Design review: a nanobody against a Hyphomicrobiales antibiotic biosynthesis monooxygenase

This site on the antibiotic biosynthesis monooxygenase from Hyphomicrobiales poses a problem of mixed chemistry. Its largely helical surface sets tryptophan, leucine, alanine and proline among threonine hydroxyls and charges of both signs. A binder has to cover the nonpolar groups while leaving the polar ones either a partner or access to water.

Target sequence: MSEKEHEQTGPIFAAIRRGKVKPGTAEEFAARVKAGALPAMKKMDGFKAYFLVAGAEDTIIAVSLFTNKAVAETSTQTLMPWIKENLGPLLASPTEAIDGEVIVSDTA

Starting nanobody: EVQLQASGGGLVQAGGSLRLSCAASRSLDDSVYTGWYRQAPGKQRELVASILDEKITSYPDSVKGRFAISRDNAENTVYLQMNSLKPEDTAVYYCNTVRKSGKQFWGQGTQVTVSS

All structures and binding outcomes here are computed predictions, not laboratory measurements. Numbering runs sequentially along each chain, without an antibody scheme. Every edit is to the nanobody, and each round is compared with the baseline, the best design up to that point.

Round 1. V32H and Y33L change two neighbours in CDR1. V32 rests against target K43 and M44, and Y33 against target T78. The pair scores below the baseline and is dropped. No reliable binding arrangement emerges, so contacts cannot show whether the more polar histidine or the loss of the tyrosine ring is responsible.

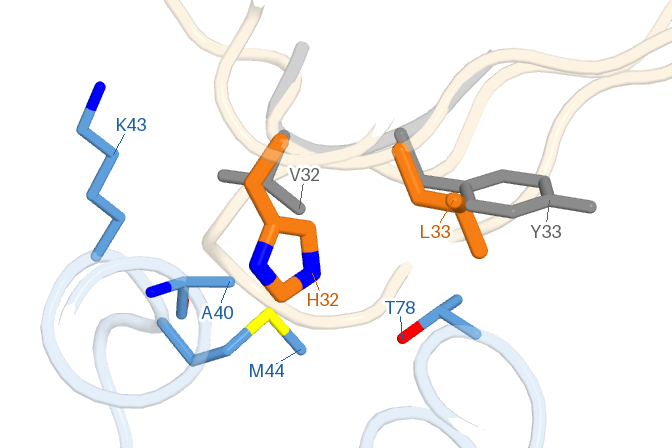
V32H and Y33L laid onto the baseline pose, with old side chains in gray, new ones in orange, and target A40, K43, M44 and T78 in blue. The close-ups each come from a single predicted structure, whose polar contacts are dashed; the text goes by what most predictions agree on, which may be fewer bonds.

Round 2. S58K puts a long, positive side chain in CDR2, where serine touches target P81. Predicted binding is much weaker, and serine stays. The variant's placement is uncertain. Although target E85 offers an opposite charge nearby, lysine may be too long, or too costly to strip of water, beside the proline ring.

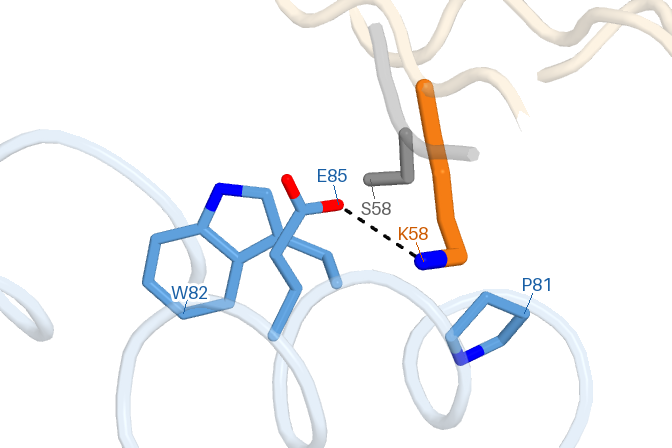
S58K with target P81, W82 and E85.

Round 3. L52D replaces the CDR2 leucine that lies against target A40, L79 and W82. The variant is far inferior by the score and is set aside. It has no dependable pose, but a likely reason is that aspartate gives up hydrophobic contact and brings a charge among three side chains that cannot neutralize it.

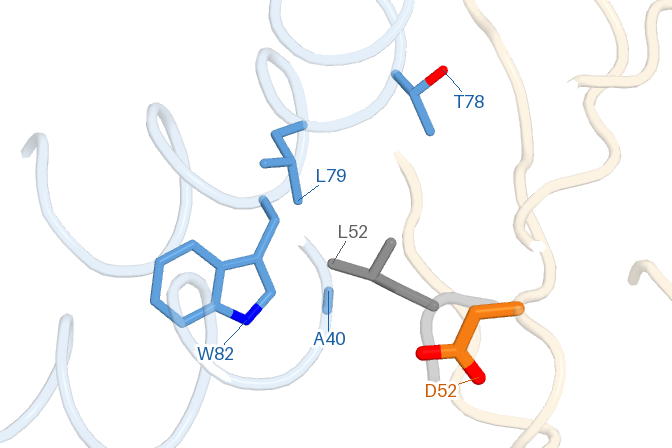
L52D with target A40, T78, L79 and W82.

Round 4. S58N alters the serine on target P81, while K103R alters a CDR3 lysine with no lasting target contact. Together they are predicted to bind worse, and neither is kept. N58 reaches target P81 and W82, R103 still finds no regular partner, and the backbone of binder Y59 loses its hydrogen bond to target E85. That loss may contribute, though the edits are not separated.

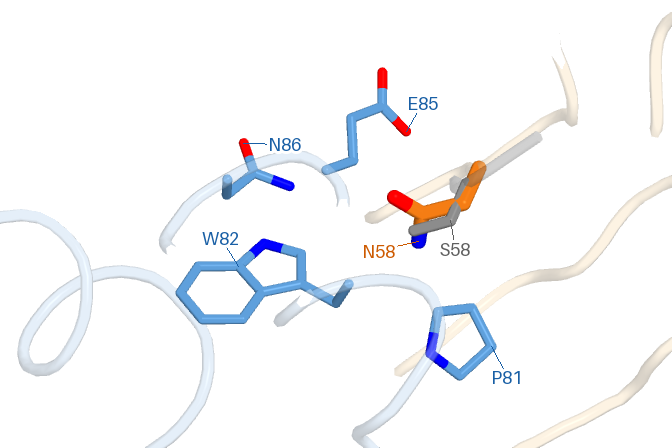
S58N with target P81, W82, E85 and N86.

Round 5. V32A trims the valine touching target K43 and M44, and D53N neutralizes the CDR2 aspartate that lies against target K43 and forms a salt bridge with it. The combination is expected to reduce affinity sharply, so the baseline holds. The complex cannot be modelled with confidence. Asparagine has about the size of aspartate but cannot form the ion pair, a plausible cost alongside the smaller surface of alanine.

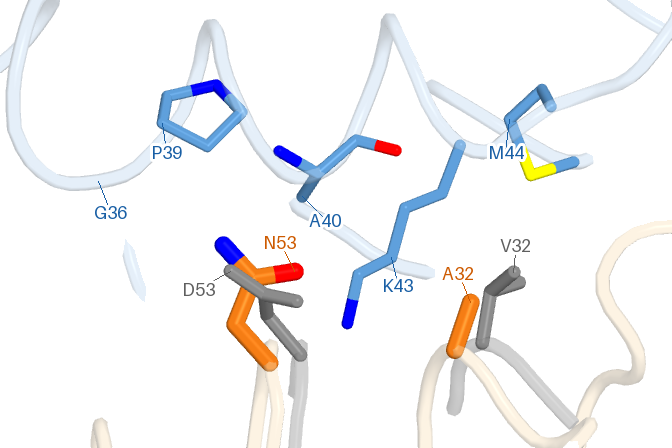
D53N and V32A with target G36, P39, A40, K43 and M44.

Round 6. K100G and S101N both fall in CDR3. K100 shares a backbone-to-backbone hydrogen bond with target D45, and S101 only grazes target D45 and V71. This variant scores far below the baseline and is discarded. No clear pose results. Glycine can still make a backbone bond, but its flexibility may loosen the loop that presents it; the asparagine's share is unknown.

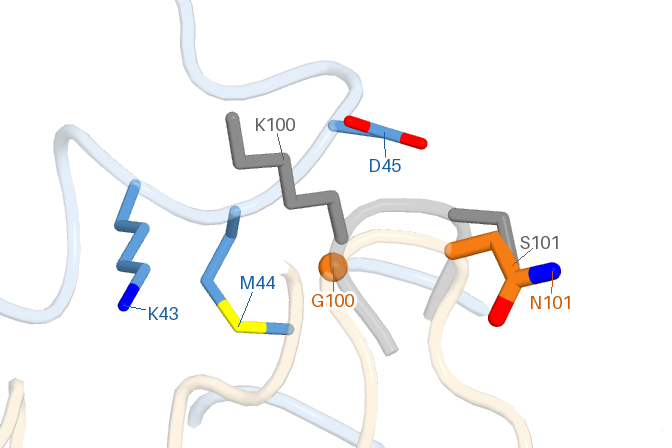
K100G and S101N with target K43, M44 and D45.

Round 7. S58R and K100R place arginine at the serine touching target P81 and at the lysine whose backbone bonds to target D45. Predicted binding is far weaker, and both edits are dropped. With no trustworthy pose, the cause is open. Lysine alone at 58 is already costly, so another long cation there is a reasonable suspect.

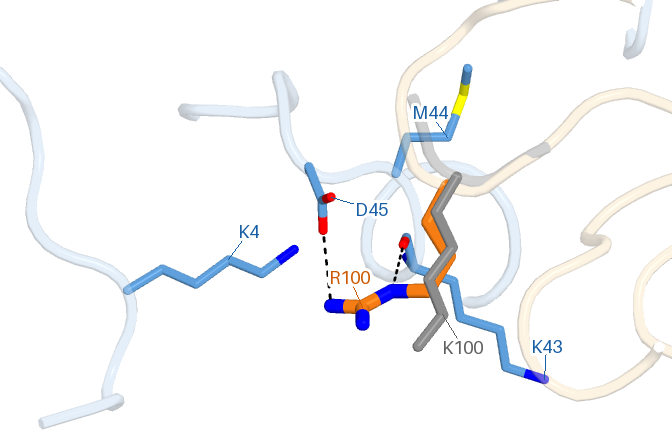
K100R with target K4, K43, M44 and D45.

Round 8. I56L exchanges the CDR2 isoleucine on target G36 and W82 for its isomer. The edit is far superior by the score, and the variant becomes the baseline. L56 touches the same two residues, while binder D53 gains contact with target A40. Moving the branch one carbon away from the backbone may let CDR2 settle more closely onto the helices, though the contact changes are modest for so large an effect.

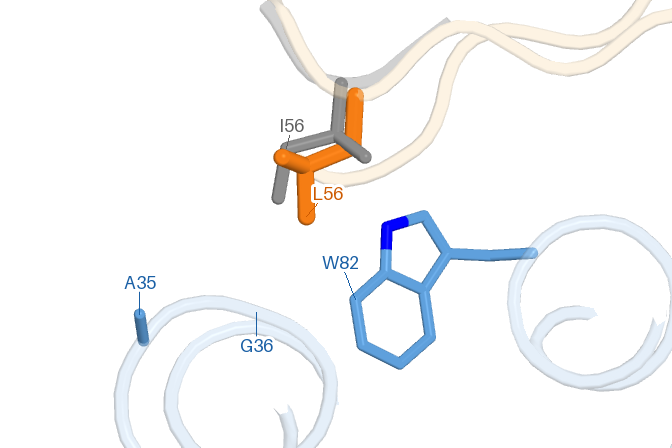
I56L with target A35, G36 and W82.

Round 9. D53H and S58F introduce two rings into CDR2. In this baseline, D53 touches target A40 and forms its salt bridge with target K43, while S58 touches target P81 and hydrogen-bonds to the backbone of target W82. The pair is predicted to bind much worse and is not kept. H53 retains both neighbours without the salt bridge, and F58 meets target P81 and E85 without the hydrogen bond. Binder L52 also loses target L79, and binder Y59 its bond to target E85, suggesting that the added bulk unseats the loop.

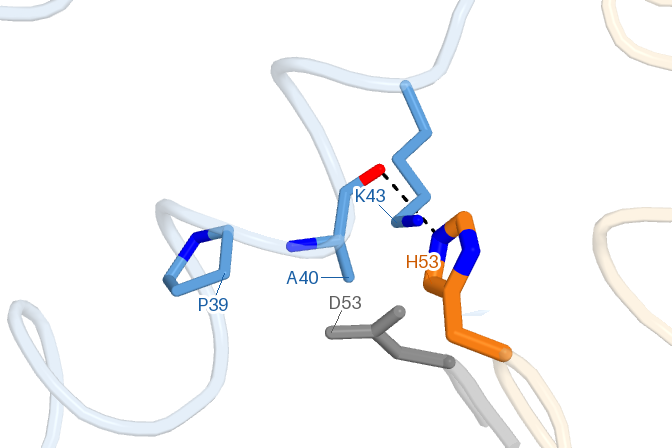
D53H with target P39, A40 and K43.

Round 10. L52R replaces the leucine now touching target A40, T78, L79 and W82, and G102D replaces a CDR3 glycine whose backbone hydrogen-bonds to target T74. The result scores far below the baseline, which stands. Its binding geometry is unresolved. Taken with L52D, it suggests that this nonpolar patch accepts neither charge, although G102D may carry its own penalty.

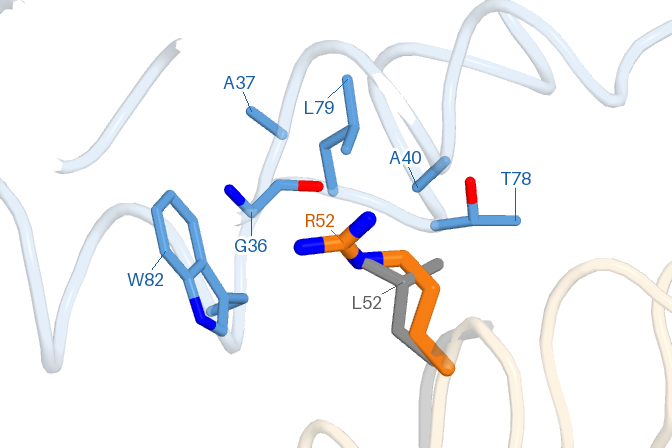
L52R laid onto the baseline pose, with target G36, A37, A40, T78, L79 and W82.

Round 11. D53N removes the charge paired with target K43, and S101Y enlarges the serine that brushes target D45 and V71. These edits are expected to reduce affinity greatly and are left behind. No convincing complex is predicted. Three variants lacking D53 have now fared badly, which points toward the salt bridge, but each contains a second edit.

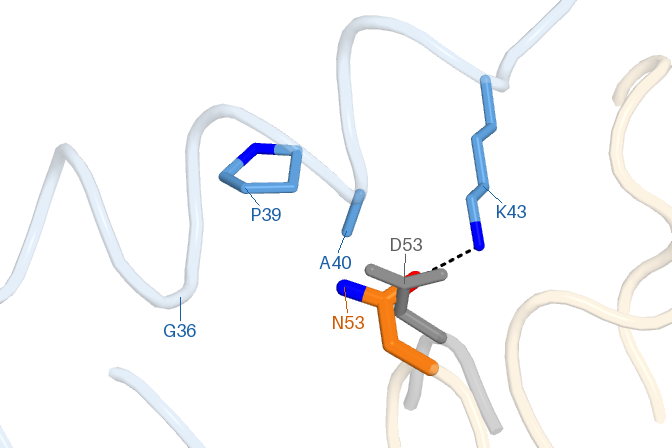
D53N with target G36, P39, A40 and K43.

Round 12. Y33R changes the tyrosine on target T78, and T57L changes a CDR2 threonine in marginal contact with target E85. The variant is inferior by the score and is dropped. R33 stays against target T78 and hydrogen-bonds to the backbones of target Q77 and T78. The backbones of binder D29 and S31 gain bonds to target K43, and binder V32 reaches target T78. However, binder D53 no longer lies closely against target K43, and binder G102 loses its bond to target T74. The CDR1 gains may come at the other loops' expense.

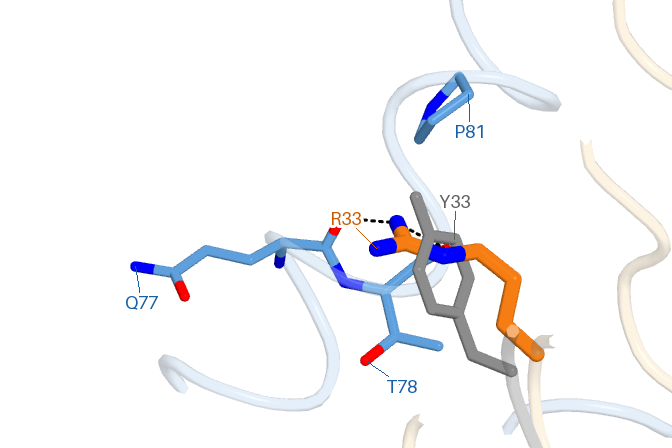
Y33R with target Q77, T78 and P81.

Round 13. L56F enlarges the leucine on target G36 and W82, while G102P replaces the glycine bonded through its backbone to target T74. Predicted binding is stronger, and both edits enter the baseline. F56 keeps the same partners, and P102 trades the hydrogen bond for contact with target M44, V71 and T74. Binder V32 loses its packing against target K43, as does binder K100 against target D45. An aromatic face may suit the glycine and tryptophan, and proline may stiffen CDR3 while adding nonpolar surface; neither can be credited alone.

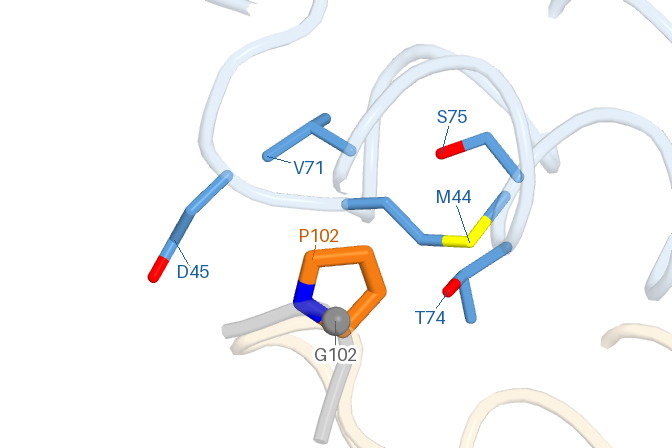
G102P with target M44, D45, V71, T74 and S75.

Round 14. S58V makes the residue on target P81 nonpolar, and V98T gives a hydroxyl to the CDR3 position resting on target T78. The pair scores above the baseline and is carried forward. V58 touches target P81 and E85, and T98 adds a hydrogen bond to target T78 while staying against it. Binder Y59 loses its backbone bond to target E85. Compact packing at 58, a polar partner for the target threonine, or both may outweigh that loss.

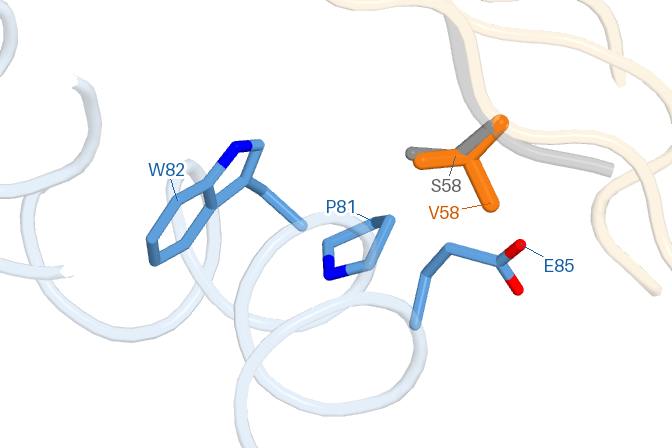
S58V with target P81, W82 and E85.

Round 15. L52I shifts the branch point of the leucine that contacts target A40, L79 and W82. The variant is predicted to bind far worse, so leucine remains. Of those partners, I52 keeps only W82. Since size and hydrophobicity hardly change, shape is the likely cause: leucine's forked tip appears to span a patch that isoleucine cannot.

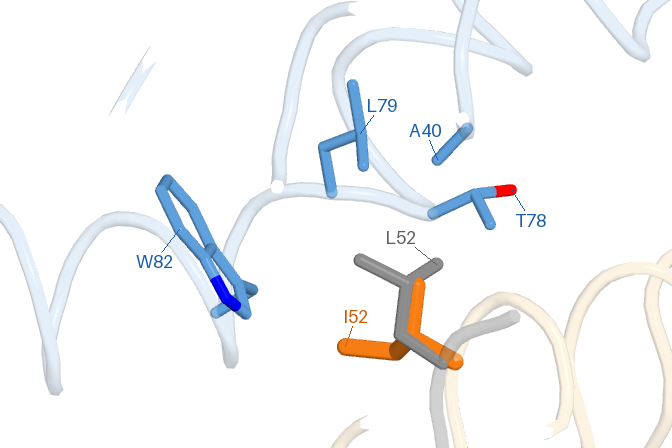
L52I with target A40, T78, L79 and W82.

Round 16. F56T replaces the ring on target G36 and W82, and P102G restores glycine where proline meets target M44, V71 and T74. The combination is far inferior by the score and is rejected. It cannot be placed reliably on the target. Earlier baselines hold a pose with G102, so suspicion falls more on threonine, which is small, polar and, like isoleucine, branched near the backbone. The round does not isolate it.

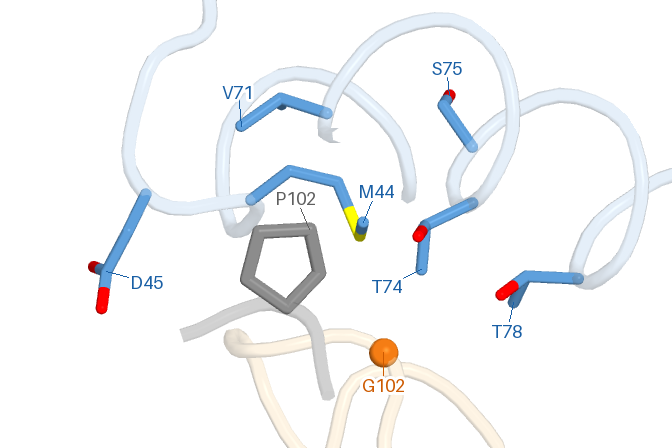
P102G with target M44, D45, V71, T74, S75 and T78.

Round 17. S50G removes the side chain of a CDR2 serine that only skims target P81. Predicted binding is weaker, and the baseline is unchanged. G50 makes no consistent contact, yet binder V58 gains target W82 and binder Y59 regains its backbone bond to target E85. The contacts do not explain the decline; serine may help support the nanobody's own structure.

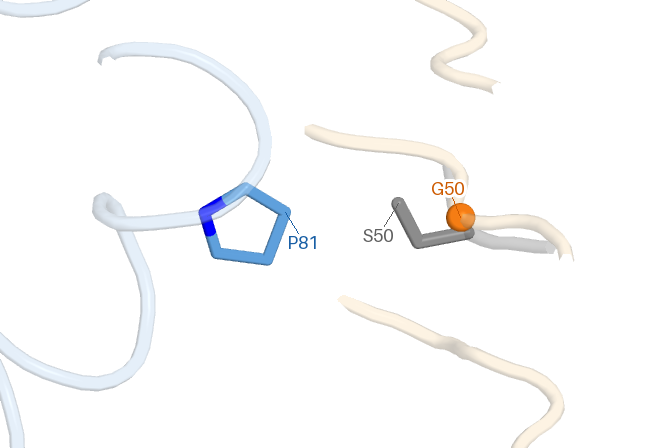
S50G with target P81.

Round 18. V32M lengthens a valine now in only light contact with target A40, K43 and M44. K100I replaces the lysine that lies against target D45 in this baseline and bonds to it backbone to backbone. The variant scores far below the baseline and is not adopted. Its pose is too uncertain to interpret. Methionine could crowd the interface, or isoleucine could disturb the CDR3 backbone.

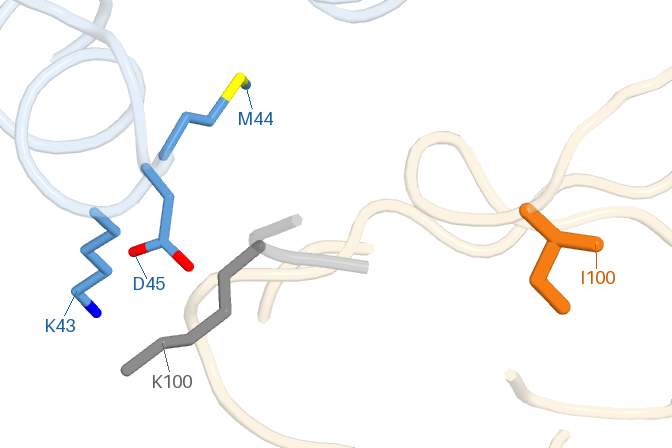
K100I laid onto the baseline pose, with target K43, M44 and D45.

The best design overall is the baseline from round 14. It carries I56F (by way of leucine), S58V, V98T and G102P, has a confidently modelled interface, and is predicted to bind far better than the starting nanobody.

Final sequence: EVQLQASGGGLVQAGGSLRLSCAASRSLDDSVYTGWYRQAPGKQRELVASILDEKFTVYPDSVKGRFAISRDNAENTVYLQMNSLKPEDTAVYYCNTTRKSPKQFWGQGTQVTVSS

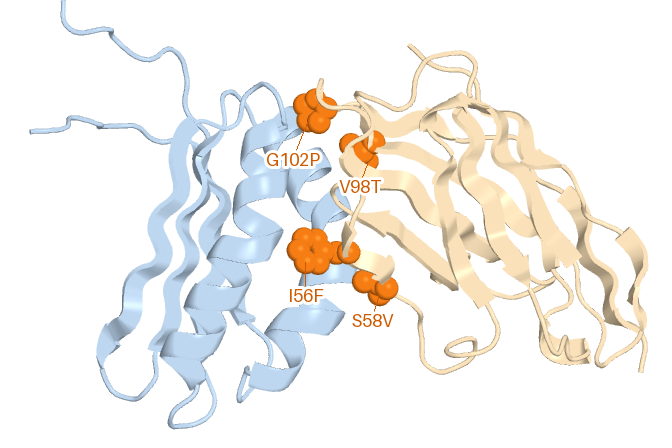
The whole final complex, with the target in pale blue, the binder in pale orange and the side chains that differ from the start as orange spheres.

The predictions favor a binder that covers target W82 and its neighbours with closely fitted hydrophobic side chains from CDR2. Single edits give the clearest evidence: leucine is strongly preferred to isoleucine at both binder positions 52 and 56. L52 spans target A40, L79 and W82. Position 56, over target G36 and W82, also takes phenylalanine, favored together with a proline at 102 that meets target M44, V71 and T74. A compact valine at 58 on target P81 is favored together with a threonine at 98 that hydrogen-bonds to target T78. Binder Y33 and framework L47 add further cover around target P81.

Around this core, the favored design keeps salt bridges from binder D53 to target K43 and from binder K64 to target E85, plus the backbone bond from binder K100 to target D45. Their individual worth is less certain, since K64 is never edited and the other two change only alongside another edit.

The predictions argue against charge at binder position 52, long cations at 58 and glycine at 50. On the weaker evidence of paired edits, they also discourage neutralizing D53, replacing K100, or putting a small polar residue at 56. Extra hydrogen bonds do not by themselves bring stronger predicted binding; the modelled site appears to reward side chains whose shape fits while CDR2 and CDR3 stay seated.